Designing a small helical binder for acireductone dioxygenase

The surface this binder covered on acireductone dioxygenase from Aquifex aeolicus was a stretch of beta strands flanked by short helices and loops. On one side lay a patch of proline, tryptophan and valine, and on the other a leucine and a phenylalanine, with charged side chains scattered between and around them.

The target sequence was: MSRLRIYTESGELIKDITDPKEIAEELQKINVLFERWRANAPLKENASDEEIINAYKHEIDRLINKYGFQSYDVIAMTPEHPKKDELRQKFLKEHTHSDFEVRYFVYGDGVFYLHPNDKVYILHCTAGDLISVPPNTKHWFDMGENPNFKCIRLFTTPEGWVAEYTGSDIAEKFPKYEEVVNG

The starting design, a minibinder of 68 residues, was: NERLKELEGTEAGIYKKEILKIFLKLSPNGKFSEKVLDGIAFNIYAKYGEYFESPEEVKAFIKYLLAQ

This is the structural model for those sequences.
Amino acid sequence: MSRLRIYTESGELIKDITDPKEIAEELQKINVLFERWRANAPLKENASDEEIINAYKHEIDRLINKYGFQSYDVIAMTPEHPKKDELRQKFLKEHTHSDFEVRYFVYGDGVFYLHPNDKVYILHCTAGDLISVPPNTKHWFDMGENPNFKCIRLFTTPEGWVAEYTGSDIAEKFPKYEEVVNG
Amino acid sequence: NERLKELEGTEAGIYKKEILKIFLKLSPNGKFSEKVLDGIAFNIYAKYGEYFESPEEVKAFIKYLLAQ
Repeated sequence: MSRLRIYTESGELIKDITDPKEIAEELQKINVLFERWRANAPLKENASDEEIINAYKHEIDRLINKYGFQSYDVIAMTPEHPKKDELRQKFLKEHTHSDFEVRYFVYGDGVFYLHPNDKVYILHCTAGDLISVPPNTKHWFDMGENPNFKCIRLFTTPEGWVAEYTGSDIAEKFPKYEEVVNG
Repeated sequence: NERLKELEGTEAGIYKKEILKIFLKLSPNGKFSEKVLDGIAFNIYAKYGEYFESPEEVKAFIKYLLAQ
């Protein structure tokens, strides 16, 4: 179940939301798109990237037409990925991108931390969730010690893949994936 | 160089066409800044990282393939 918790920078809880409509409304206030998608066809556990893209093509095409994304792909992380710990440490540092960061969770989960102003929005994304983080939004991401997810990514330009680290240690003040998903 | 040539002949080399497809999708004329290439290399490393030792190695491999 997807869940949004909103905190002050000092770690005081402001809101705790599980209703998808309410999550989308709160995230819209900081210009973050949140949607729930449905596949156009059943997907097997071993579905190919092409089968996955085709099952969501109607939603992908809608976003391309509305927002001008130029490309998409599929990325996966598994607990057996030999670089999982290195990648986790890179994702855990607060950063921005010069373009949108768009992820749709086909399966699994992950935690987005959004720090657009004086608050921290902790969003536990699960299968069926689309999130789009606008350019220049301070954020970080935690996939956990044993990541297991697959995402469709949408992007416009290669600059959107470049992380600009803020140098802040603020991520250390907030709970990691394991506490977020179990709490 | 010798390491990059070896990579082409390994399992990483099996994916060279896919890696080039990802790159050319993002830069159809094959030109971009070093910062943009850093971002592309990191994302390829996240996807194919079991075949590379670092994002820097992916970057060097892309440059090697483009020079062919």

All structures and binding outcomes here were predicted from modelled complexes, not measured. At the start, the binder's third helix made most of the contacts, with some help from the second. A script chose the replacements, and each trial was built on and compared with the best design so far, called the incumbent.

The first trial was V36I, at a third-helix valine that rested against the target's Pro158 and Glu159. The variant's predicted binding was on par with the incumbent's, so the starting design stayed. Isoleucine touched the same residues, and its extra carbon apparently added little.

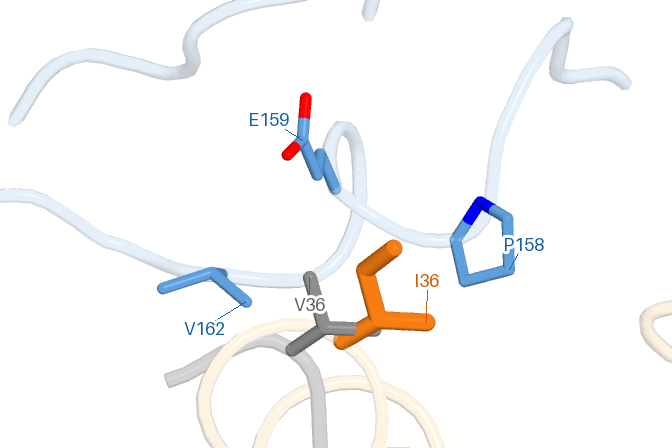
V36I, with the old side chain in gray, the new one in orange, and the target's Pro158, Glu159 and Val162 in blue. Here and below, any dashes link polar atoms that lie close in one sampled model; the text goes by what most predictions agree on, which may be fewer bonds.

Next came N43W. The binder's Asn43, in the third helix, hydrogen-bonded to the target's Arg153 and leaned on its Trp161. In this variant, the modelled association was about as strong as in the incumbent, and it was not kept. Tryptophan spread over the target's Asp73, Arg153, Phe155 and Trp161, hydrogen-bonding to Asp73. The loss of other hydrogen bonds, including the one to Arg153, may have offset the broader contact.

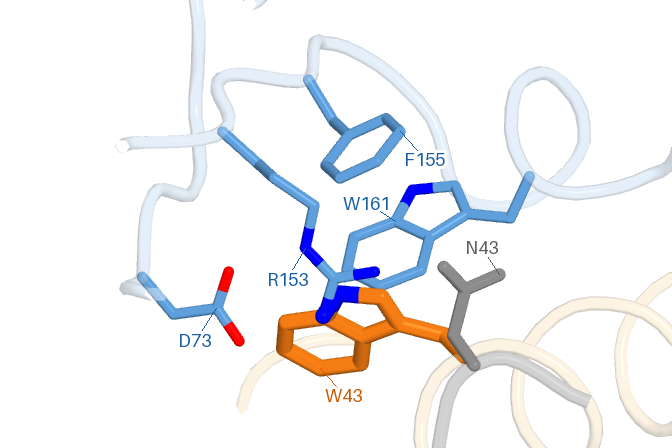
N43W beside the target's Asp73, Arg153, Phe155 and Trp161.

The third trial paired F42Y with N43S, changing that same asparagine and its neighbor, which nestled against the target's Leu87, Lys90 and Phe91. This binder was a weaker predicted hit than the incumbent and was dropped. It could not be placed reliably on the target. A hydroxyl in a greasy site or a shortened polar side chain could each be costly, but the two were not separated.

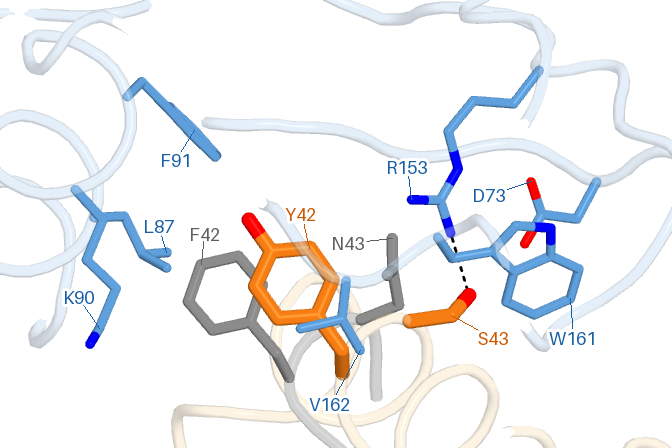
F42Y and N43S among target residues including Leu87, Phe91, Arg153 and Trp161.

G39I replaced a third-helix glycine that only grazed the target's Trp161 and Val162. What it did was sharply reduce predicted binding, and glycine stayed. No trustworthy bound arrangement emerged, but the helix plausibly ran too close to the target here to admit a bulky, branched side chain.

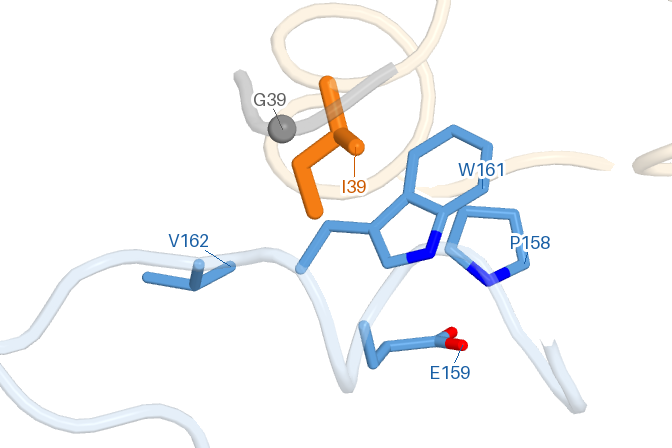
G39I with the target's Pro158, Glu159, Trp161 and Val162.

K25L and Y45W came together. In the second helix, Lys25 touched the target's Ser71, while in the third, Tyr45 lay along the target's Lys83, Glu86 and Leu87 and hydrogen-bonded to Glu86. The computed grip was no tighter or looser than before, and neither replacement was kept. Leucine scarcely reached Ser71, and tryptophan retained tyrosine's neighbors without the hydrogen bond, suggesting that either ring could serve there.

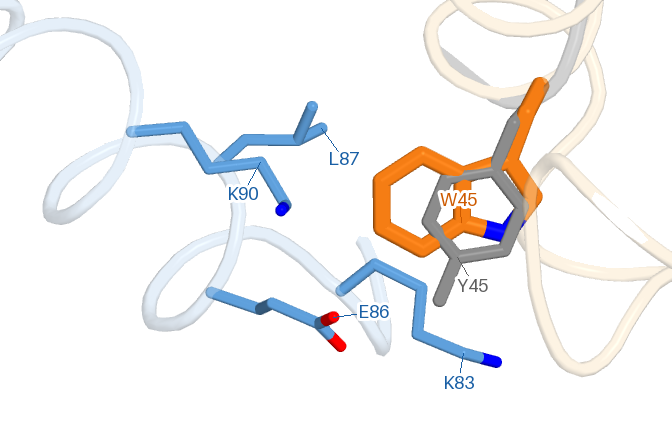
Y45W alongside the target's Lys83, Glu86, Leu87 and Lys90.

P55R changed a fourth-helix proline that just brushed the target's Glu86. With it introduced, predicted affinity probably fell, and the incumbent stood. Arginine brought a positive charge near the target's Lys90, and across the interface the binder's Lys35 lost its salt bridge to the target's Glu164. Repulsion may have unsettled the fit.

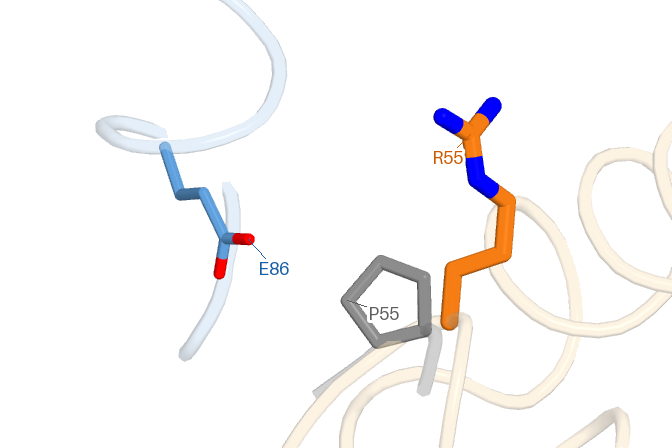
P55R with the target's Glu86.

The seventh trial combined L26N, at a second-helix leucine touching the target's Trp161, with V36E, at the valine against its Pro158 and Glu159. Modelled binding was probably weaker than the incumbent's, so both were set aside. Asparagine still reached Trp161 and added Pro158, but the new glutamate sat close to Glu159. Those like charges were a plausible culprit, though neither replacement was tried alone.

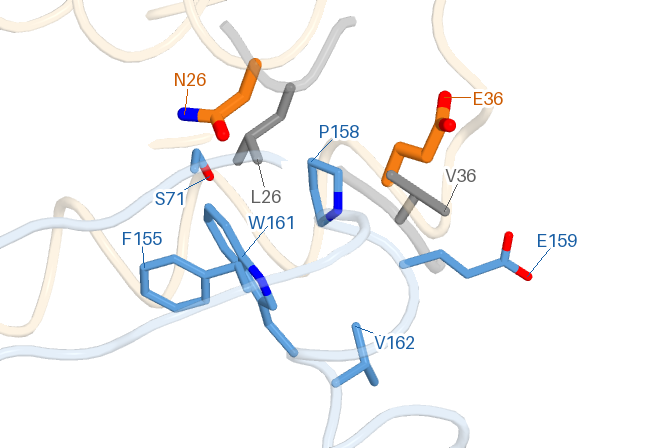
L26N and V36E near target residues including Pro158, Glu159 and Trp161.

I19R altered a second-helix isoleucine that had no consistent contact with the target. In this variant, the association was predicted to be stronger, and it became the incumbent. Arginine hydrogen-bonded to the target's Ser71 and the backbone of its Tyr72, while the binder's Phe23 settled onto the target's Pro158 and Trp161. The longer side chain seemingly bridged a gap and helped seat the second helix.

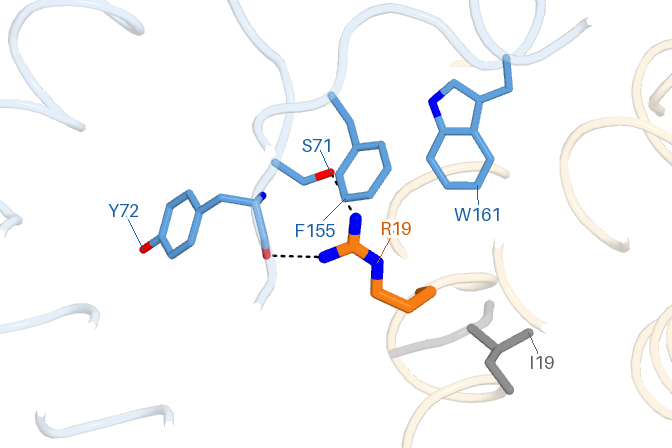
I19R, with the old binder laid onto the new pose, and the target's Ser71, Tyr72, Phe155 and Trp161.

F32E and K35N followed. The binder's Phe32, in a loop, touched the target's Pro158, and its Lys35, in the third helix, lay against the target's Val162 and formed a salt bridge with Glu164. This binder was a weaker hit in the predictions and was discarded. Glutamate found no lasting partner, asparagine only skimmed Val162, and the binder's Arg19 lost its bond to the target's Ser71. Giving up the ring, the salt bridge or both could explain the decline.

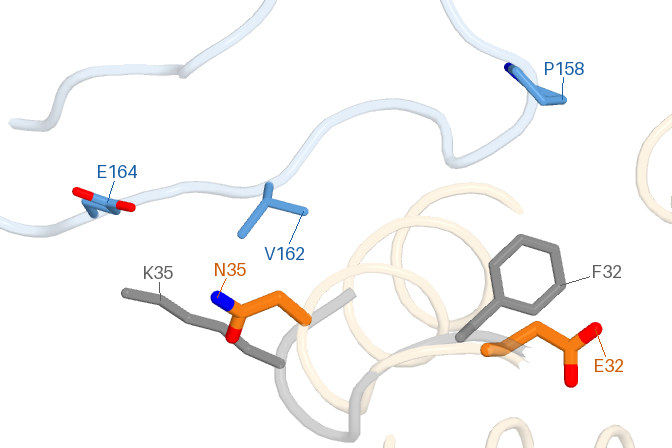
F32E and K35N with the target's Pro158, Val162 and Glu164.

R19W exchanged the arginine that bonded to the target's Ser71 and Tyr72. Its effect, basically, was to leave predicted binding as it was, so arginine remained. Tryptophan lay against the target's Asp73, Phe155 and Trp161. Broad ring contact apparently made up for the hydrogen bonds, implying that reach mattered more here than charge.

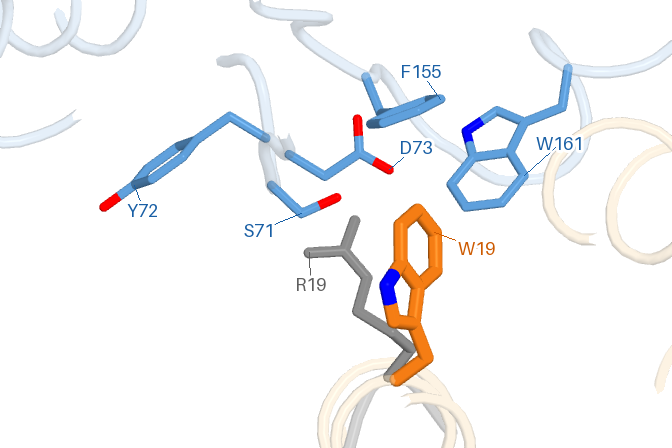
R19W with the target's Ser71, Tyr72, Asp73, Phe155 and Trp161.

The eleventh trial joined N43W with E53N. The binder's Asn43 still met the target's Arg153 and Trp161, while its loop residue Glu53 hardly reached the target's Lys83. The modelled grip was about as tight as before, and the incumbent stayed. The binder shifted, however, putting tryptophan against the target's Ile75, Ala76, Leu87, Phe91 and Phe149 and leaving the new asparagine without a regular partner. Lost contacts with the target's Pro158 and Glu164 may have cancelled any gain.

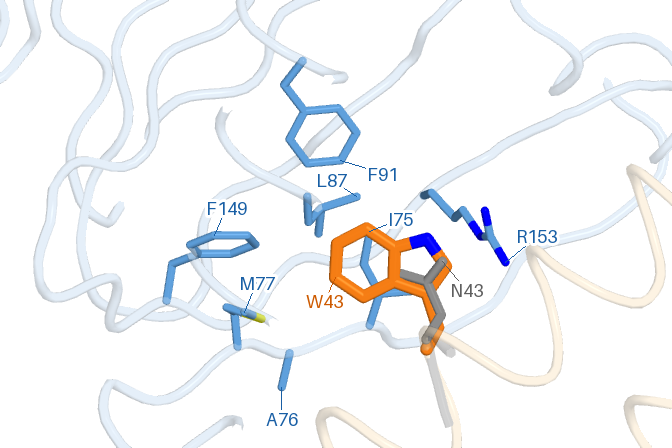
N43W, with the old binder laid onto the new pose, among target residues including Ile75, Leu87, Phe91 and Phe149.

D38S changed a third-helix aspartate that made no sustained contact with the target. With it introduced, computed affinity held steady, and it was not adopted. Serine found no partner either, which likely explained the indifference.

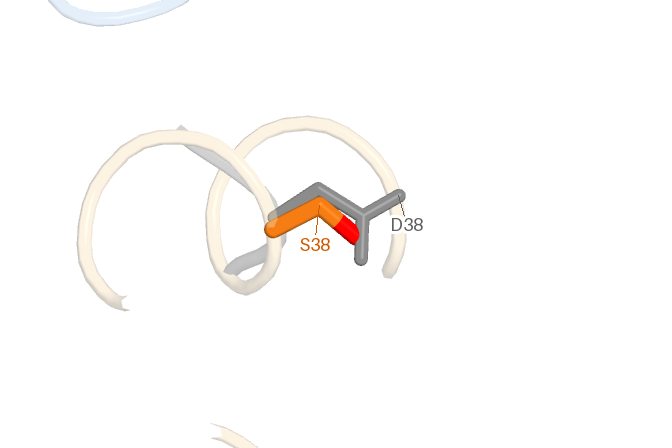
D38S, with no target residue close enough to be drawn.

K47I replaced a third-helix lysine that formed salt bridges with the target's Asp49 and Asp73, hydrogen-bonded to its Val74 backbone and touched its Ile75. Predicted binding was weaker than the incumbent's, and lysine was retained. Isoleucine kept only the Ile75 contact, suggesting that this acidic spot needed the charged tip as well as the hydrocarbon stem.

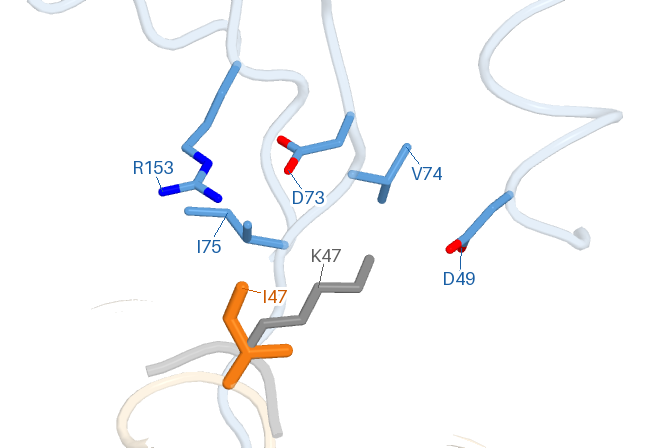
K47I with the target's Asp49, Asp73, Val74, Ile75 and Arg153.

G39A returned to the binder's glycine, in faint contact with the target's Trp161. In this variant, the modelled association was slightly stronger, making it the new incumbent. Alanine's methyl group tucked against the target's Trp161 and Val162. Given the earlier isoleucine result, there seemed to be room for a methyl and little more, and alanine's preference for helices may also have helped.

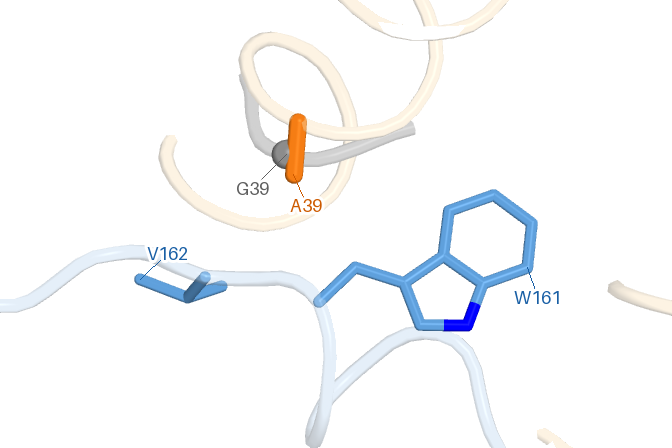
G39A beside the target's Trp161 and Val162.

L26Y changed the second-helix leucine, which by now rested on the target's Gln70. This binder was a comparable predicted hit and was not carried forward. Tyrosine touched the same glutamine, so the larger ring apparently found little extra to hold.

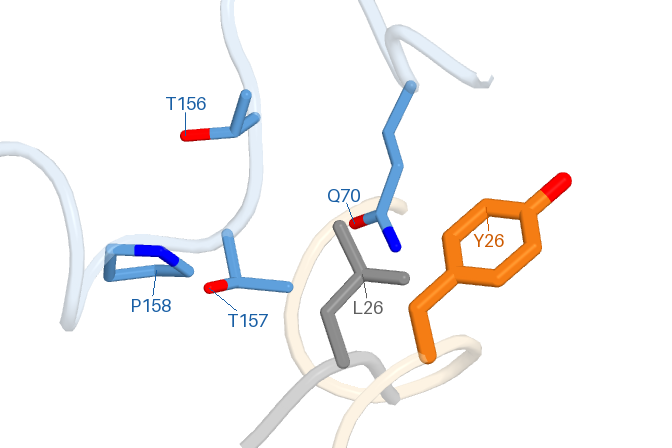
L26Y with the target's Gln70, Thr156, Thr157 and Pro158.

A67S altered a fourth-helix alanine with no regular target contact. It left expected binding essentially where it was, and alanine stayed. Serine also remained out of contact, presumably too far from the interface to matter.

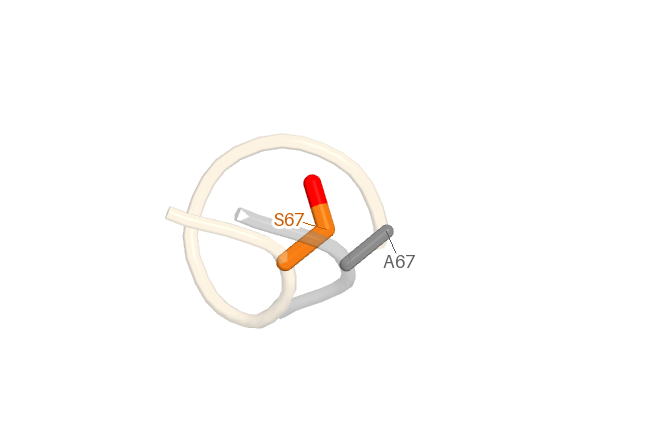
A67S, with no target residue near enough to show.

The next trial combined K16T, in the second helix, with D38S, in the third. Neither old residue steadily touched the target. The predicted grip was tighter than before, and both entered the incumbent. Neither new residue made steady contact either. Elsewhere, the binder's Arg19 gained contact with the target's Phe155, while the binder's Ala46 let go of the target's His81 and Leu87. These contacts did not clearly explain the gain. D38S alone had been neutral in an earlier incumbent, but K16T was never isolated, so the credit stayed with the pair.

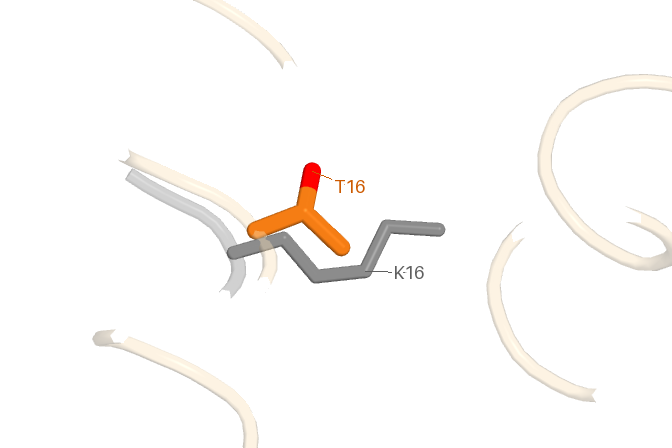
K16T, with no target residue within drawing range.

F23G removed the second-helix ring that lay on the target's Pro158 and Trp161. With it introduced, predicted affinity fell, and phenylalanine was kept. Glycine scarcely reached either residue, and the binder's Ile40 also lost touch with Pro158. Uncovering this nonpolar patch was the likely cost, perhaps compounded by glycine's tendency to loosen helices.

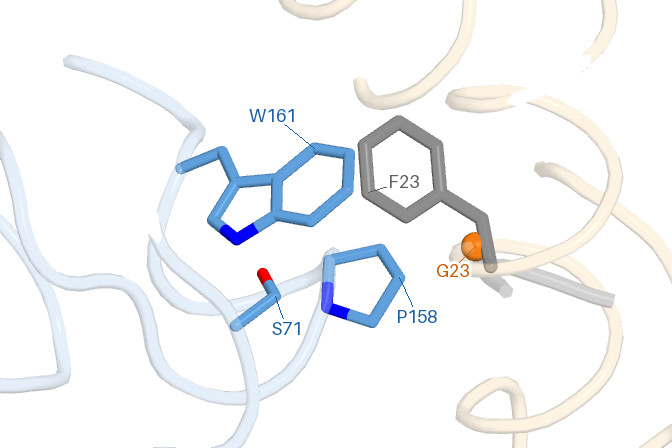
F23G with the target's Ser71, Pro158 and Trp161.

E53D shortened the loop glutamate that lightly brushed the target's Lys83. The computed grip was neither tighter nor looser, and the incumbent stood. Aspartate made the same glancing contact with the same charge, as might be expected of a mild change at the rim.

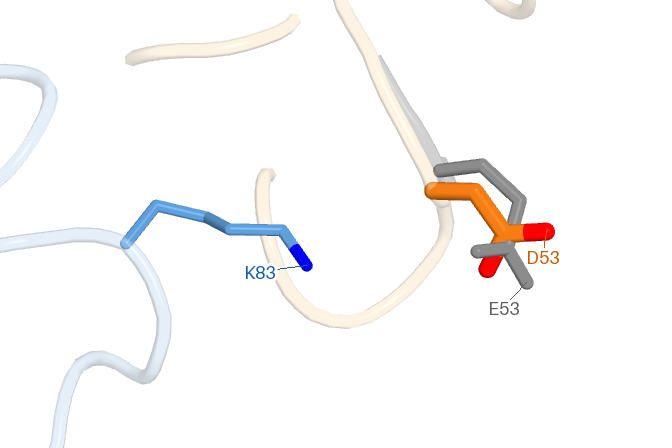
E53D beside the target's Lys83.

The best design overall carried K16T, I19R, D38S and G39A. It was predicted to bind far better than the start, and its interface was modelled with moderate confidence.

Its sequence was: NERLKELEGTEAGIYTKERLKIFLKLSPNGKFSEKVLSAIAFNIYAKYGEYFESPEEVKAFIKYLLAQ

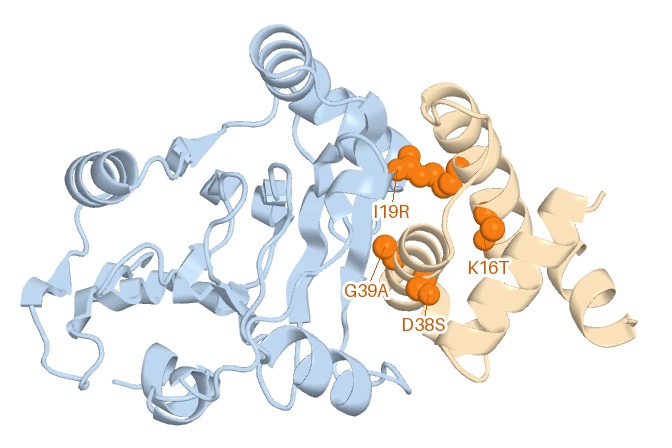
The whole final complex, with the target in pale blue, the binder in pale orange, and side chains that differ from the start as orange spheres.

The predictions favored a binder that covered the target's Pro158, Trp161 and Val162 with nonpolar side chains: a ring at Phe23, medium-sized groups at Val36 and Ile40, and just a methyl at Ala39. On the other flank, the binder's aromatic Phe42 and Tyr45 lay around the target's Leu87. Binder position 19 favored a side chain able to reach the strands, either arginine or tryptophan. The binder's Lys47 and Lys35 supplied positive charges for the target's Asp49 and Glu164, while its Tyr15 and Asn43 hydrogen-bonded to the target's Asp73 and Arg153, though tryptophan served about as well at 43.

The predictions argued against bulk at binder position 39 and against losing the ring at 23 or the charge at 47, and they disfavored the paired replacements at 32 and 35 and at 42 and 43. Less certainly, they warned against placing like charges beside the target's Lys90 or Glu159.